The target is the UBN2 domain-containing protein from Dorcoceras hygrometricum.

Target sequence: MKPEETMGEFDEQFSSLVIEMTILGEEYNNRELALKVMRALPKKWDFKTMVMRESKDLNKLELHDLFANMKAYEFELETRAESEPSTSQPTKALAATMPEQSPQSSKSA

Starting minibinder sequence: SMIVEVMADMLPDLRRKRRRLIRRLRRLRRRRGHRSSSDADEAVLVREIIVVTRNMRIARRKLYKYQN

Predicted complex (target, then binder):
């Protein structure tokens, strides 16, 4: 099982590959590069790719800007997961100041 | 992996290019079958076919490298 591939890792690998293909005589315009990137993304990216294709001119979207956009979305997804139930245990400090022998059941509530 | 999917998408492009070059070479040979004055034109196409075939081999090798 491979660890989850990050957009940073993909950016580096894809950019290196584009350079290699250019040396081999295969040139790709901005639209072609964007589509190759989007087609390679896992299904969890389908919403983001649809939004980018509808809101952006792929012919003018440079590879750097494409990856910057995707990295921002990746960060947003991570931040959303971290901000989930930030208040799950806010009263732990208050419970500690009220030391009863069986507060565990009320703490679970 | 994402890079593997990109490589898989690029190989058909190279395959199509190679096929077009081979068809062009075959047409050239049919027109020039009675003459040898076109050796330079044929040599260019043969060289291009060799280059694109090498590029396909390189692309396949990179695909295996990224998979491993």
């Amino acid at each position: 099982m491979k660890p989850e591939e990050t957009m940073g890792e993909f950016d580096e690998q894809f950019s290196s590959l584009v350079i290699e293909m250019t040396i081999l005589g295969e040139e790709y315009n901005n639209r072609e590069l964007a589509l190759k990137v989007m087609r390679a993304l896992p299904k969890k990216w389908d919403f983001k790719t649809m939004v980018m294709r509808e809101s952006k001119d792929l012919n003018k979207l440079e590879l750097h800007d494409l990856f910057a956009n995707m990295k921002a979305y990746e960060f947003e997804l991570e931040t959303r997961a971290e901000s989930e139930p930030s208040t799950s245990q806010p009263t732990k400090a208050l419970a500690a100041t009220m030391p009863e022998q069986s507060p565990q059941s009320s703490k679970s509530a | 992996s994402m890079i593997v999917e990109v490589m898989a998408d690029m190989l058909p492009d190279l395959r199509r290019k190679r096929r077009r070059l081979i068809r062009r070479l075959r047409r050239l040979r049919r027109r020039r079958g009675h003459r040898s004055s076109s050796d330079a034109d044929e040599a260019v196409l043969v060289r291009e076919i060799i280059v694109v075939t090498r590029n396909m081999r390189i692309a396949r090798r990179k695909l295996y490298k990224y998979q491993n």

All structures and binding effects described here are computed predictions, not laboratory measurements.

## Design 1: Ile3→Phe

The Ile3→Phe variant is predicted to bind far better than the starting binder. In the binder's first helix, Ile3 lies against target Gln13, Phe14 and Leu17. Phenylalanine trades Leu17 for target Phe10 and adds a backbone hydrogen bond to target Glu5. Its ring probably suits this aromatic patch, and the edit is kept.

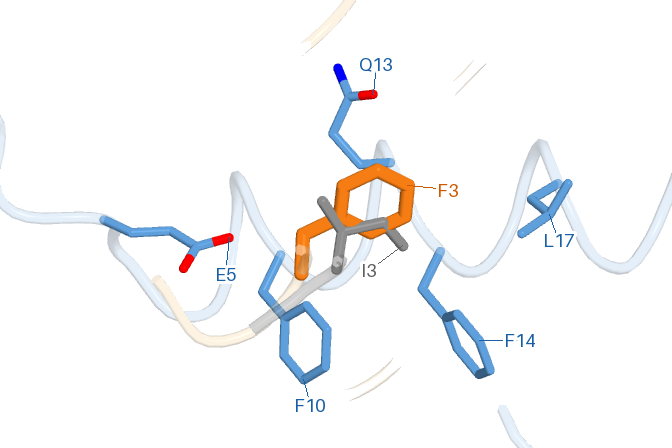
Ile3→Phe, with the old side chain gray, the new one orange and target residues, including Phe10, Gln13 and Phe14, blue. Only one of the repeated predictions is pictured each time, with dashes for its possible hydrogen bonds; the discussion ignores those that don't recur across predictions.

## Design 2: Met2→Phe + Ile58→Val

Grafting Met2→Phe + Ile58→Val onto the best design so far greatly loosens its predicted grip. Binder Met2 normally nestles among target Glu5, Met7, Phe10, Leu41 and Pro42, while Ile58, in the second helix, meets target Glu20. The variant has no reliable pose to show which edit hurts.

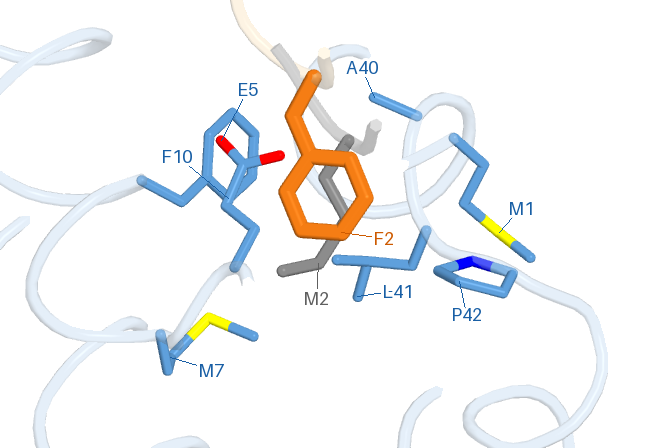
Met2→Phe near target Met7, Phe10, Leu41 and Pro42.

## Design 3: Met2→Val + Met7→Phe + Asn55→Phe

Compared with the best design so far, this binder shows a large loss of predicted affinity. Besides changing Met2, it replaces binder Met7, which touches target Leu17, and Asn55, whose hydrogen bond to the target's Met21 backbone a phenylalanine side chain cannot make. Its placement is too uncertain to assign blame.

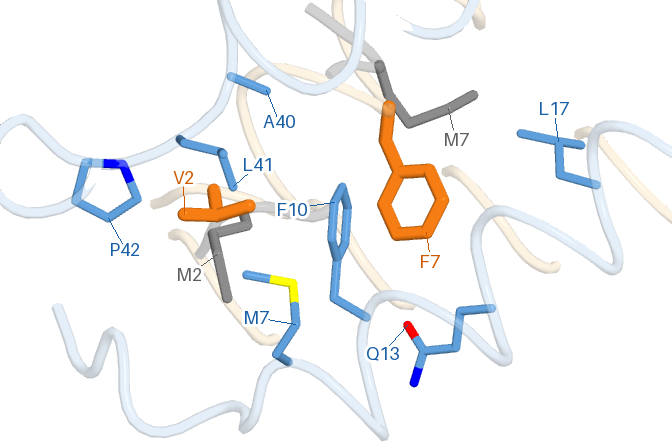
Met2→Val + Met7→Phe near target Phe10, Leu17 and Leu41.

## Design 4: Met2→Ser + Lys62→Glu

In silico, Met2→Ser + Lys62→Glu looks like a major downgrade. Serine puts a polar group in Met2's largely greasy site. Glutamate reverses the charge of binder Lys62, which contacts target Gln13, Ser16 and Leu17, near acidic Glu20. Either could matter, but no dependable complex emerges.

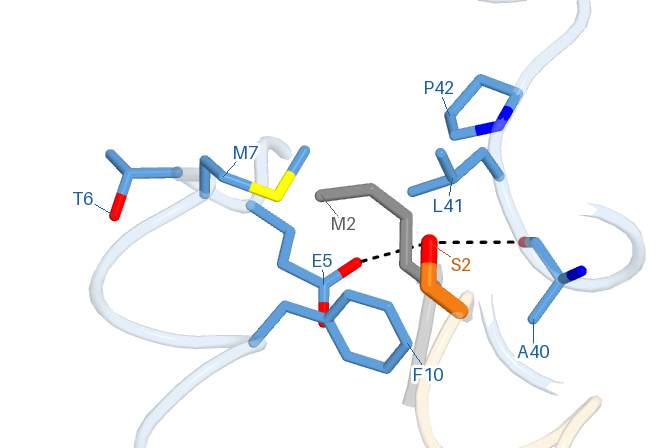
Met2→Ser near target Met7, Phe10 and Pro42.

## Design 5: Met10→Phe + Glu48→Ala + Ala59→Leu

This variant behaves as an improved binder in the model. Binder Phe10 keeps methionine's contacts with target Phe14, Met21 and Lys36 and also reaches Leu17 and Tyr28. In the second helix, position 48 has no lasting target contact before or after, and Leu59 only grazes target Leu17, which Ala59 rested against. Fuller hydrophobic packing at position 10 is a plausible cause, though not isolated here. All three edits carry forward.

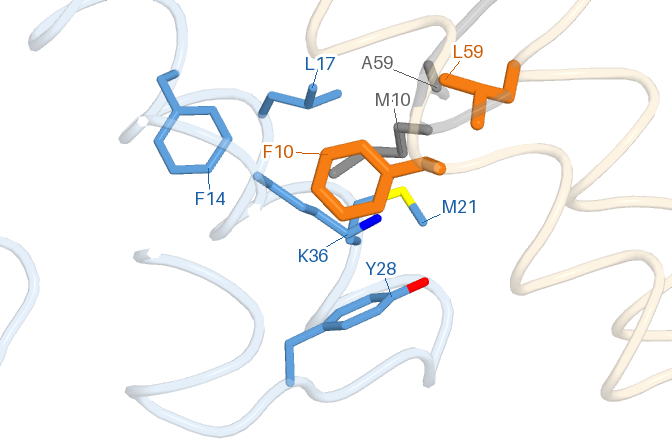
Met10→Phe + Ala59→Leu with target Phe14, Leu17, Met21, Tyr28 and Lys36.

## Design 6: Glu5→Ala

For Glu5→Ala, predicted binding is steady. Binder position 5 touches target Ala40 with either side chain, so the acidic group seems to add little. The best design so far keeps Glu5.

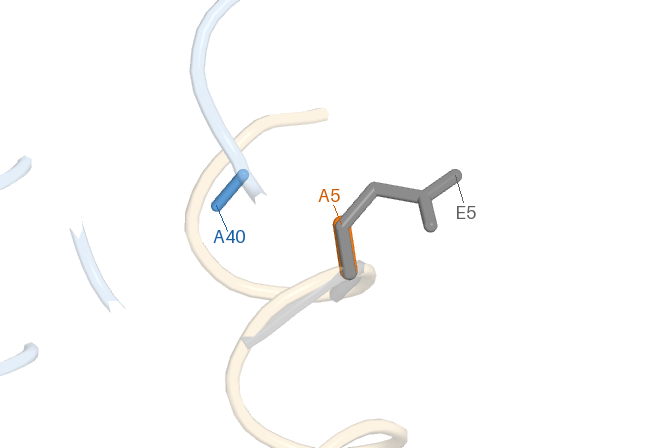
Glu5→Ala beside target Ala40.

## Design 7: Val6→Leu + Leu14→Met + Tyr66→Leu

This variant probably binds far worse, by the prediction. Binder Leu6 stays against target Phe10, Phe14 and Lys36 but swaps Ala40 for Val37, and Met14 retains target Met21 and Glu26. Leu66 loses tyrosine's hydrogen bond to target Gln13, and the one from binder Asp13 to target Tyr28 also goes. Crowding at position 6 or the lost bonds could be responsible.

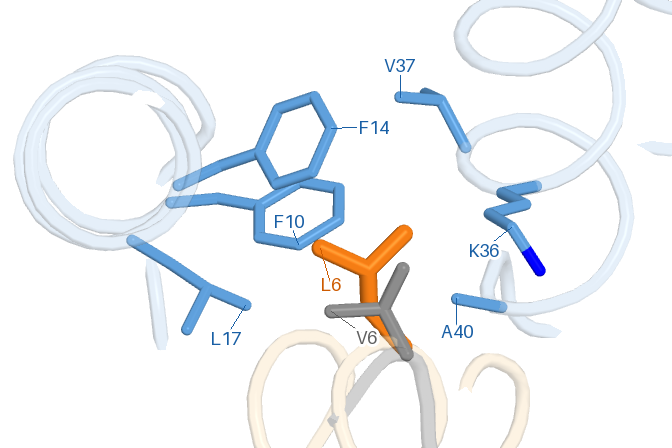
Val6→Leu among target Phe10, Phe14, Lys36, Val37 and Ala40.

## Design 8: Met2→Ala

Grafting Met2→Ala onto the best design so far leaves its predicted grip about unchanged. Alanine gives up target Met7, Leu41 and Pro42 but touches Phe10 and Ala40 and preserves the backbone hydrogen bond to target Glu5. The long side chain thus appears dispensable, and its removal alone cannot explain the earlier losses. Met2 stays.

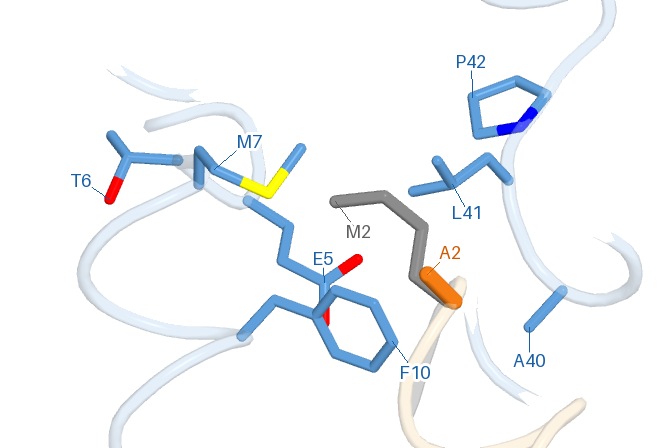
Met2→Ala near target Glu5, Phe10 and Ala40.

## Design 9: Glu5→Lys

Against the best design so far, the binder carrying Glu5→Lys shows no real change in expected affinity. Lysine touches target Ala40 just as glutamate does, suggesting that charge matters little here. The edit is not kept.

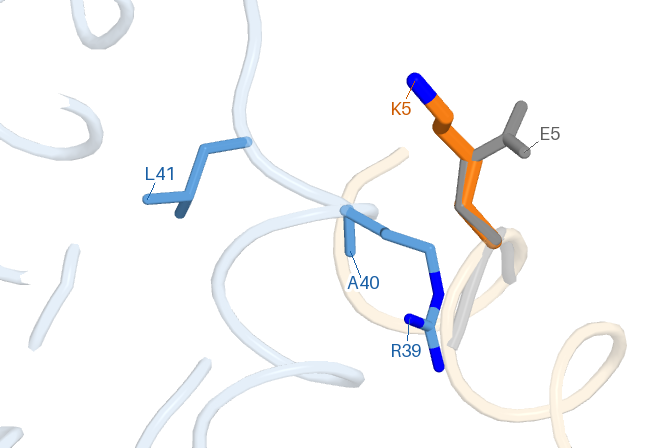
Glu5→Lys near target Arg39 and Ala40.

## Design 10: Ser1→Met + Val6→Gln + Asp9→Gln

Checked computationally, this looks like a severe downgrade. The edits remove the binder's Ser1 hydroxyl, hydrogen-bonded to target Glu5, make position 6 polar beside target Phe10 and Phe14, and neutralize Asp9, which forms salt bridges with target Lys36 and Arg39. Without a credible pose, their effects cannot be separated.

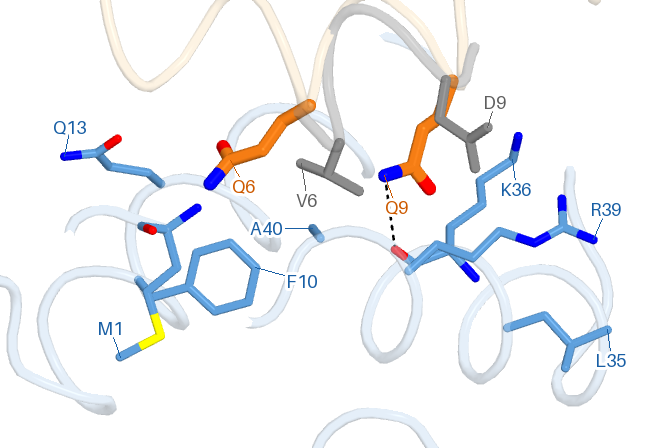
Val6→Gln + Asp9→Gln near target Phe10, Lys36 and Arg39.

## Design 11: Glu5→Asp + Asn55→Thr + Lys62→Leu

This variant is modelled as a badly compromised binder. Binder Asp5 still touches target Ala40. Thr55 remains against target Leu24 but loses asparagine's hydrogen bonds to that residue's backbone and to Glu26. Leu62 gives up target Leu17 and the salt bridge to Glu20. Since position 5 tolerates other changes, the second helix's lost polar links are the likelier cause.

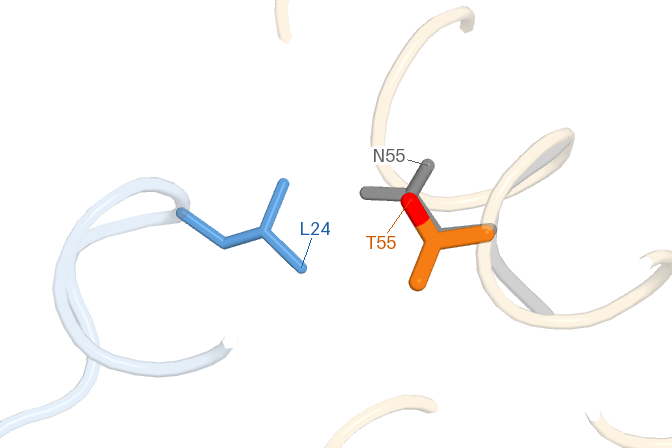
Asn55→Thr beside target Leu24, with the old binder laid onto the new pose.

## Design 12: Phe10→Leu

For Phe10→Leu, computed binding is much lower. The binder's ring spans target Phe14, Leu17, Met21, Tyr28 and Lys36, whereas leucine holds only Lys36. Leucine is hydrophobic too, but apparently lacks the reach of phenylalanine or the earlier methionine.

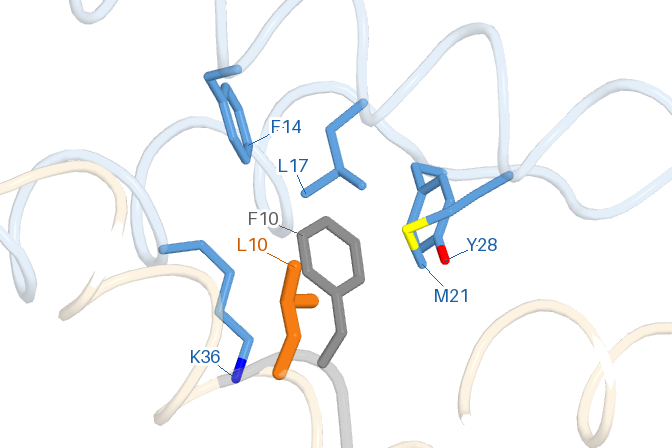
Phe10→Leu with target Phe14, Leu17, Met21, Tyr28 and Lys36.

## Design 13: Leu14→Met + Lys17→Phe

The Leu14→Met + Lys17→Phe variant is expected to bind far worse. Binder Met14 keeps target Met21 but loses Glu26. Phe17 spreads over target Met21, Leu24, Gly25 and Glu26, at the cost of lysine's salt bridge to Glu26. The added packing may be a poor trade for that charge pair, although Met14, also present in design 7, could share the blame.

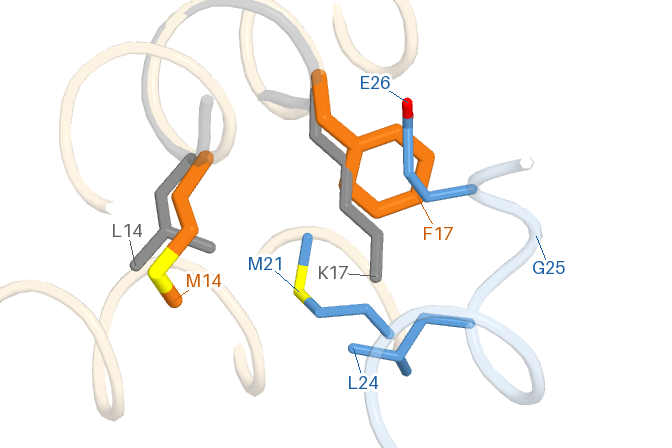
Leu14→Met + Lys17→Phe near target Met21, Leu24 and Glu26, with the old binder laid onto the new pose.

## Design 14: Arg54→Lys

Adding Arg54→Lys to the best design so far loosens its modelled grip. In the binder's second helix, arginine only brushes target Leu24, and lysine makes no persistent contact. Binder Met7 also leaves target Leu17, but these small changes do not clearly explain the loss.

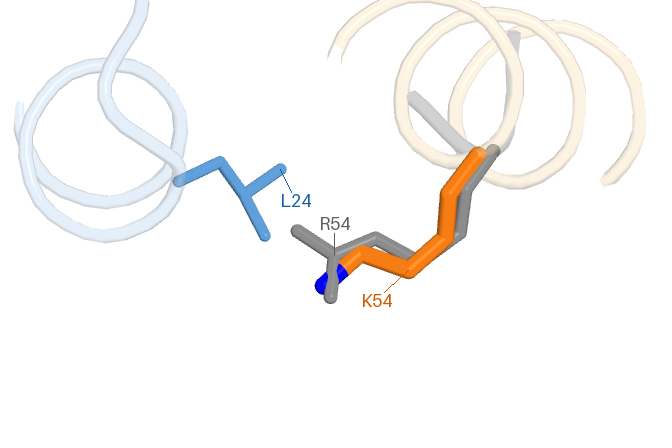
Arg54→Lys near target Leu24.

## Design 15: Glu5→Val + Asp9→Trp

Relative to the best design so far, this binder shows a steep drop in predicted affinity. Binder Val5 adds target Phe10 and Phe14 to its Ala40 contact. Trp9 lies against target Lys36 and Arg39 but cannot form aspartate's salt bridges, and binder Met2 loses its backbone hydrogen bond. The missing negative charge is a likely, though unisolated, cause.

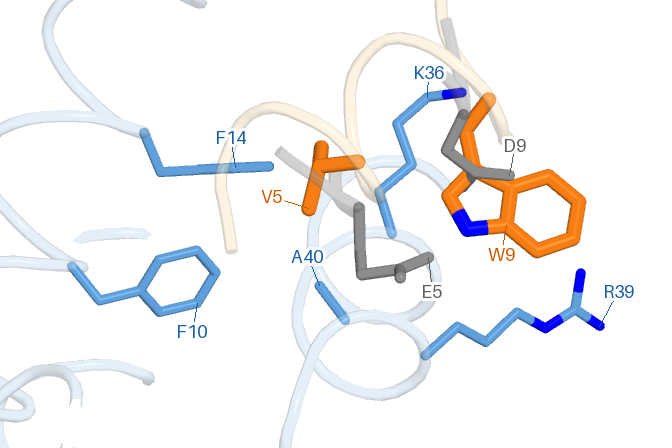
Glu5→Val + Asp9→Trp with target Phe10, Phe14, Lys36, Arg39 and Ala40.

## Design 16: Val6→Ala + Asp13→Ser

In silico, Val6→Ala + Asp13→Ser looks like an upgrade. Binder Ala6 keeps target Phe10 and Phe14 while releasing Lys36 and Ala40. Ser13 replaces aspartate's salt bridge to target Lys36 with a hydrogen bond and lets go of Tyr28. The contacts do not explain the gain, though smaller side chains may let the helix settle more comfortably. Both edits carry forward.

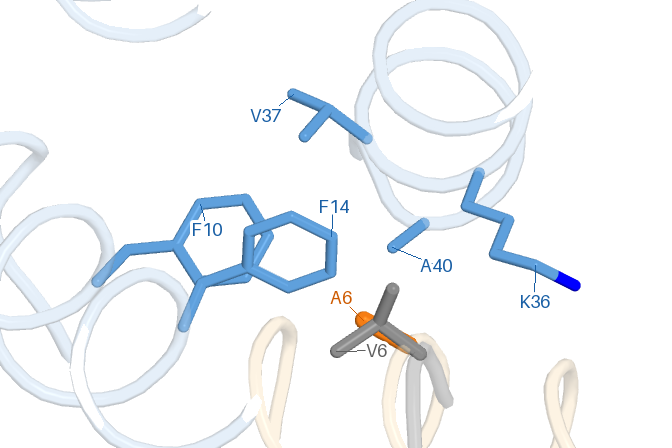
Val6→Ala among target Phe10, Phe14, Lys36 and Ala40.

## Design 17: Phe10→Lys

Phe10→Lys behaves as a much weaker binder in the prediction, with no trustworthy pose. Replacing the binder's ring with a positive charge probably suits neither the hydrophobic surface of target Phe14, Leu17 and Met21 nor the neighboring Lys36. Phe10 stays.

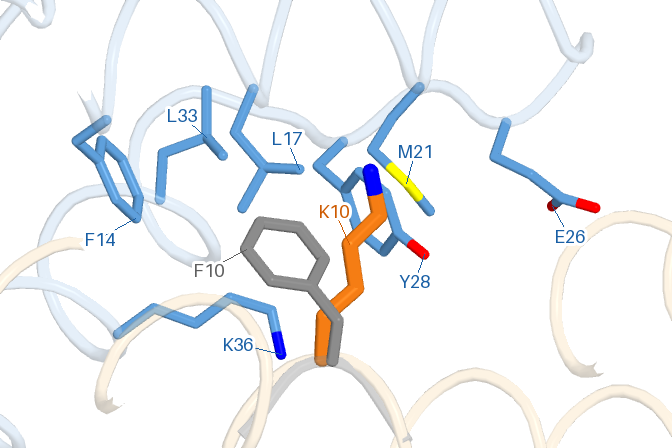
Phe10→Lys near target Phe14, Leu17, Met21 and Lys36, with the variant laid onto the earlier design's pose.

## Design 18: Ser13→Met

For Ser13→Met, predicted binding is far lower. The binder's methionine touches target Tyr28, Glu32 and Lys36 but loses serine's hydrogen bond to Lys36. This partly charged spot seems to prefer a short polar partner such as serine or aspartate.

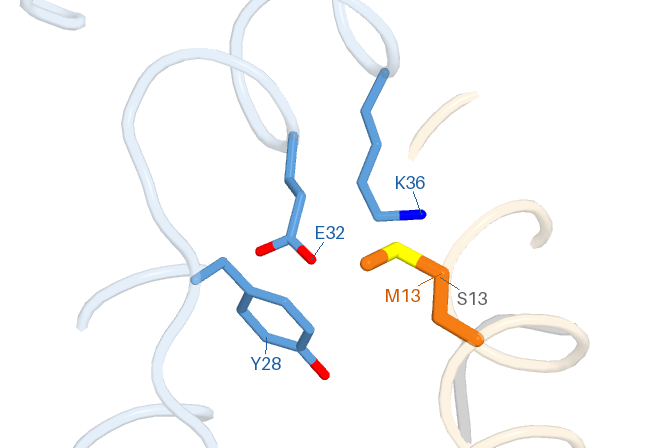
Ser13→Met beside target Tyr28, Glu32 and Lys36.

## Design 19: Ser1→Ala + Phe10→Ile + Ile58→Met

This variant is predicted to bind far worse and has no convincing placement. Binder Ser1 only skims target Glu5, and Ile58 rests on target Leu24. Given leucine's result at position 10, the similarly short, branched isoleucine is the main suspect, though the other edits may contribute.

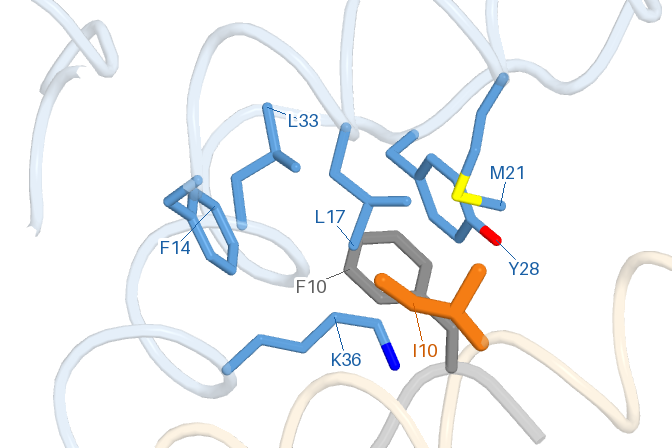
Phe10→Ile near target Phe14, Leu17, Met21 and Tyr28.

## What the predictions favor

The best overall is design 16, with a confidently modelled interface and far better predicted binding than the start. It carries Ile3→Phe + Val6→Ala + Met10→Phe + Asp13→Ser + Glu48→Ala + Ala59→Leu.

Final sequence: SMFVEAMADFLPSLRRKRRRLIRRLRRLRRRRGHRSSSDADEAVLVRAIIVVTRNMRILRRKLYKYQN

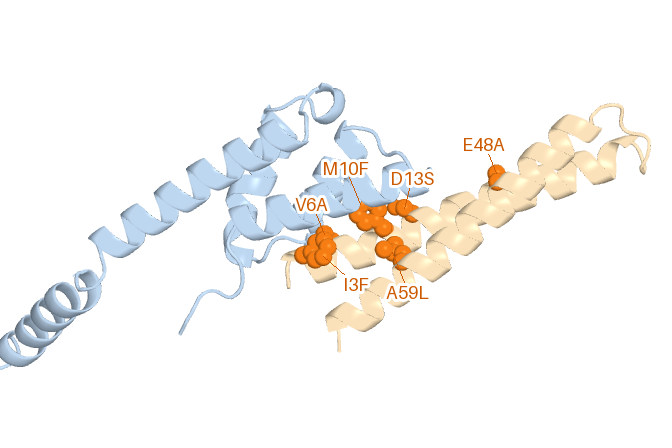
The final complex, with the target pale blue, the binder pale orange and side chains that differ from the start as orange spheres.

The predictions favor aromatic rings at binder positions 3 and 10, covering the target's hydrophobic face of Phe10, Phe14, Leu17, Met21 and Tyr28. Between them, a small residue appears to suit position 6, and binder Met7 and Leu14 extend the packing. Position 13 does best short and polar, facing target Lys36.

Around this core, the predictions support keeping the binder's polar partners: Asp9 for target Lys36 and Arg39, Lys17 for Glu26, Lys62 for Glu20, and Asn55 for Glu26 and the Leu24 backbone. That evidence comes from combined edits and is less certain. Binder Arg54 is preferred over lysine, while position 2 accepts alanine and position 5 accepts alanine or lysine.

The changes to avoid are short branched or charged side chains at binder position 10, and hydrophobic bulk in place of a salt bridge or hydrogen bond, even where it touches more of the target.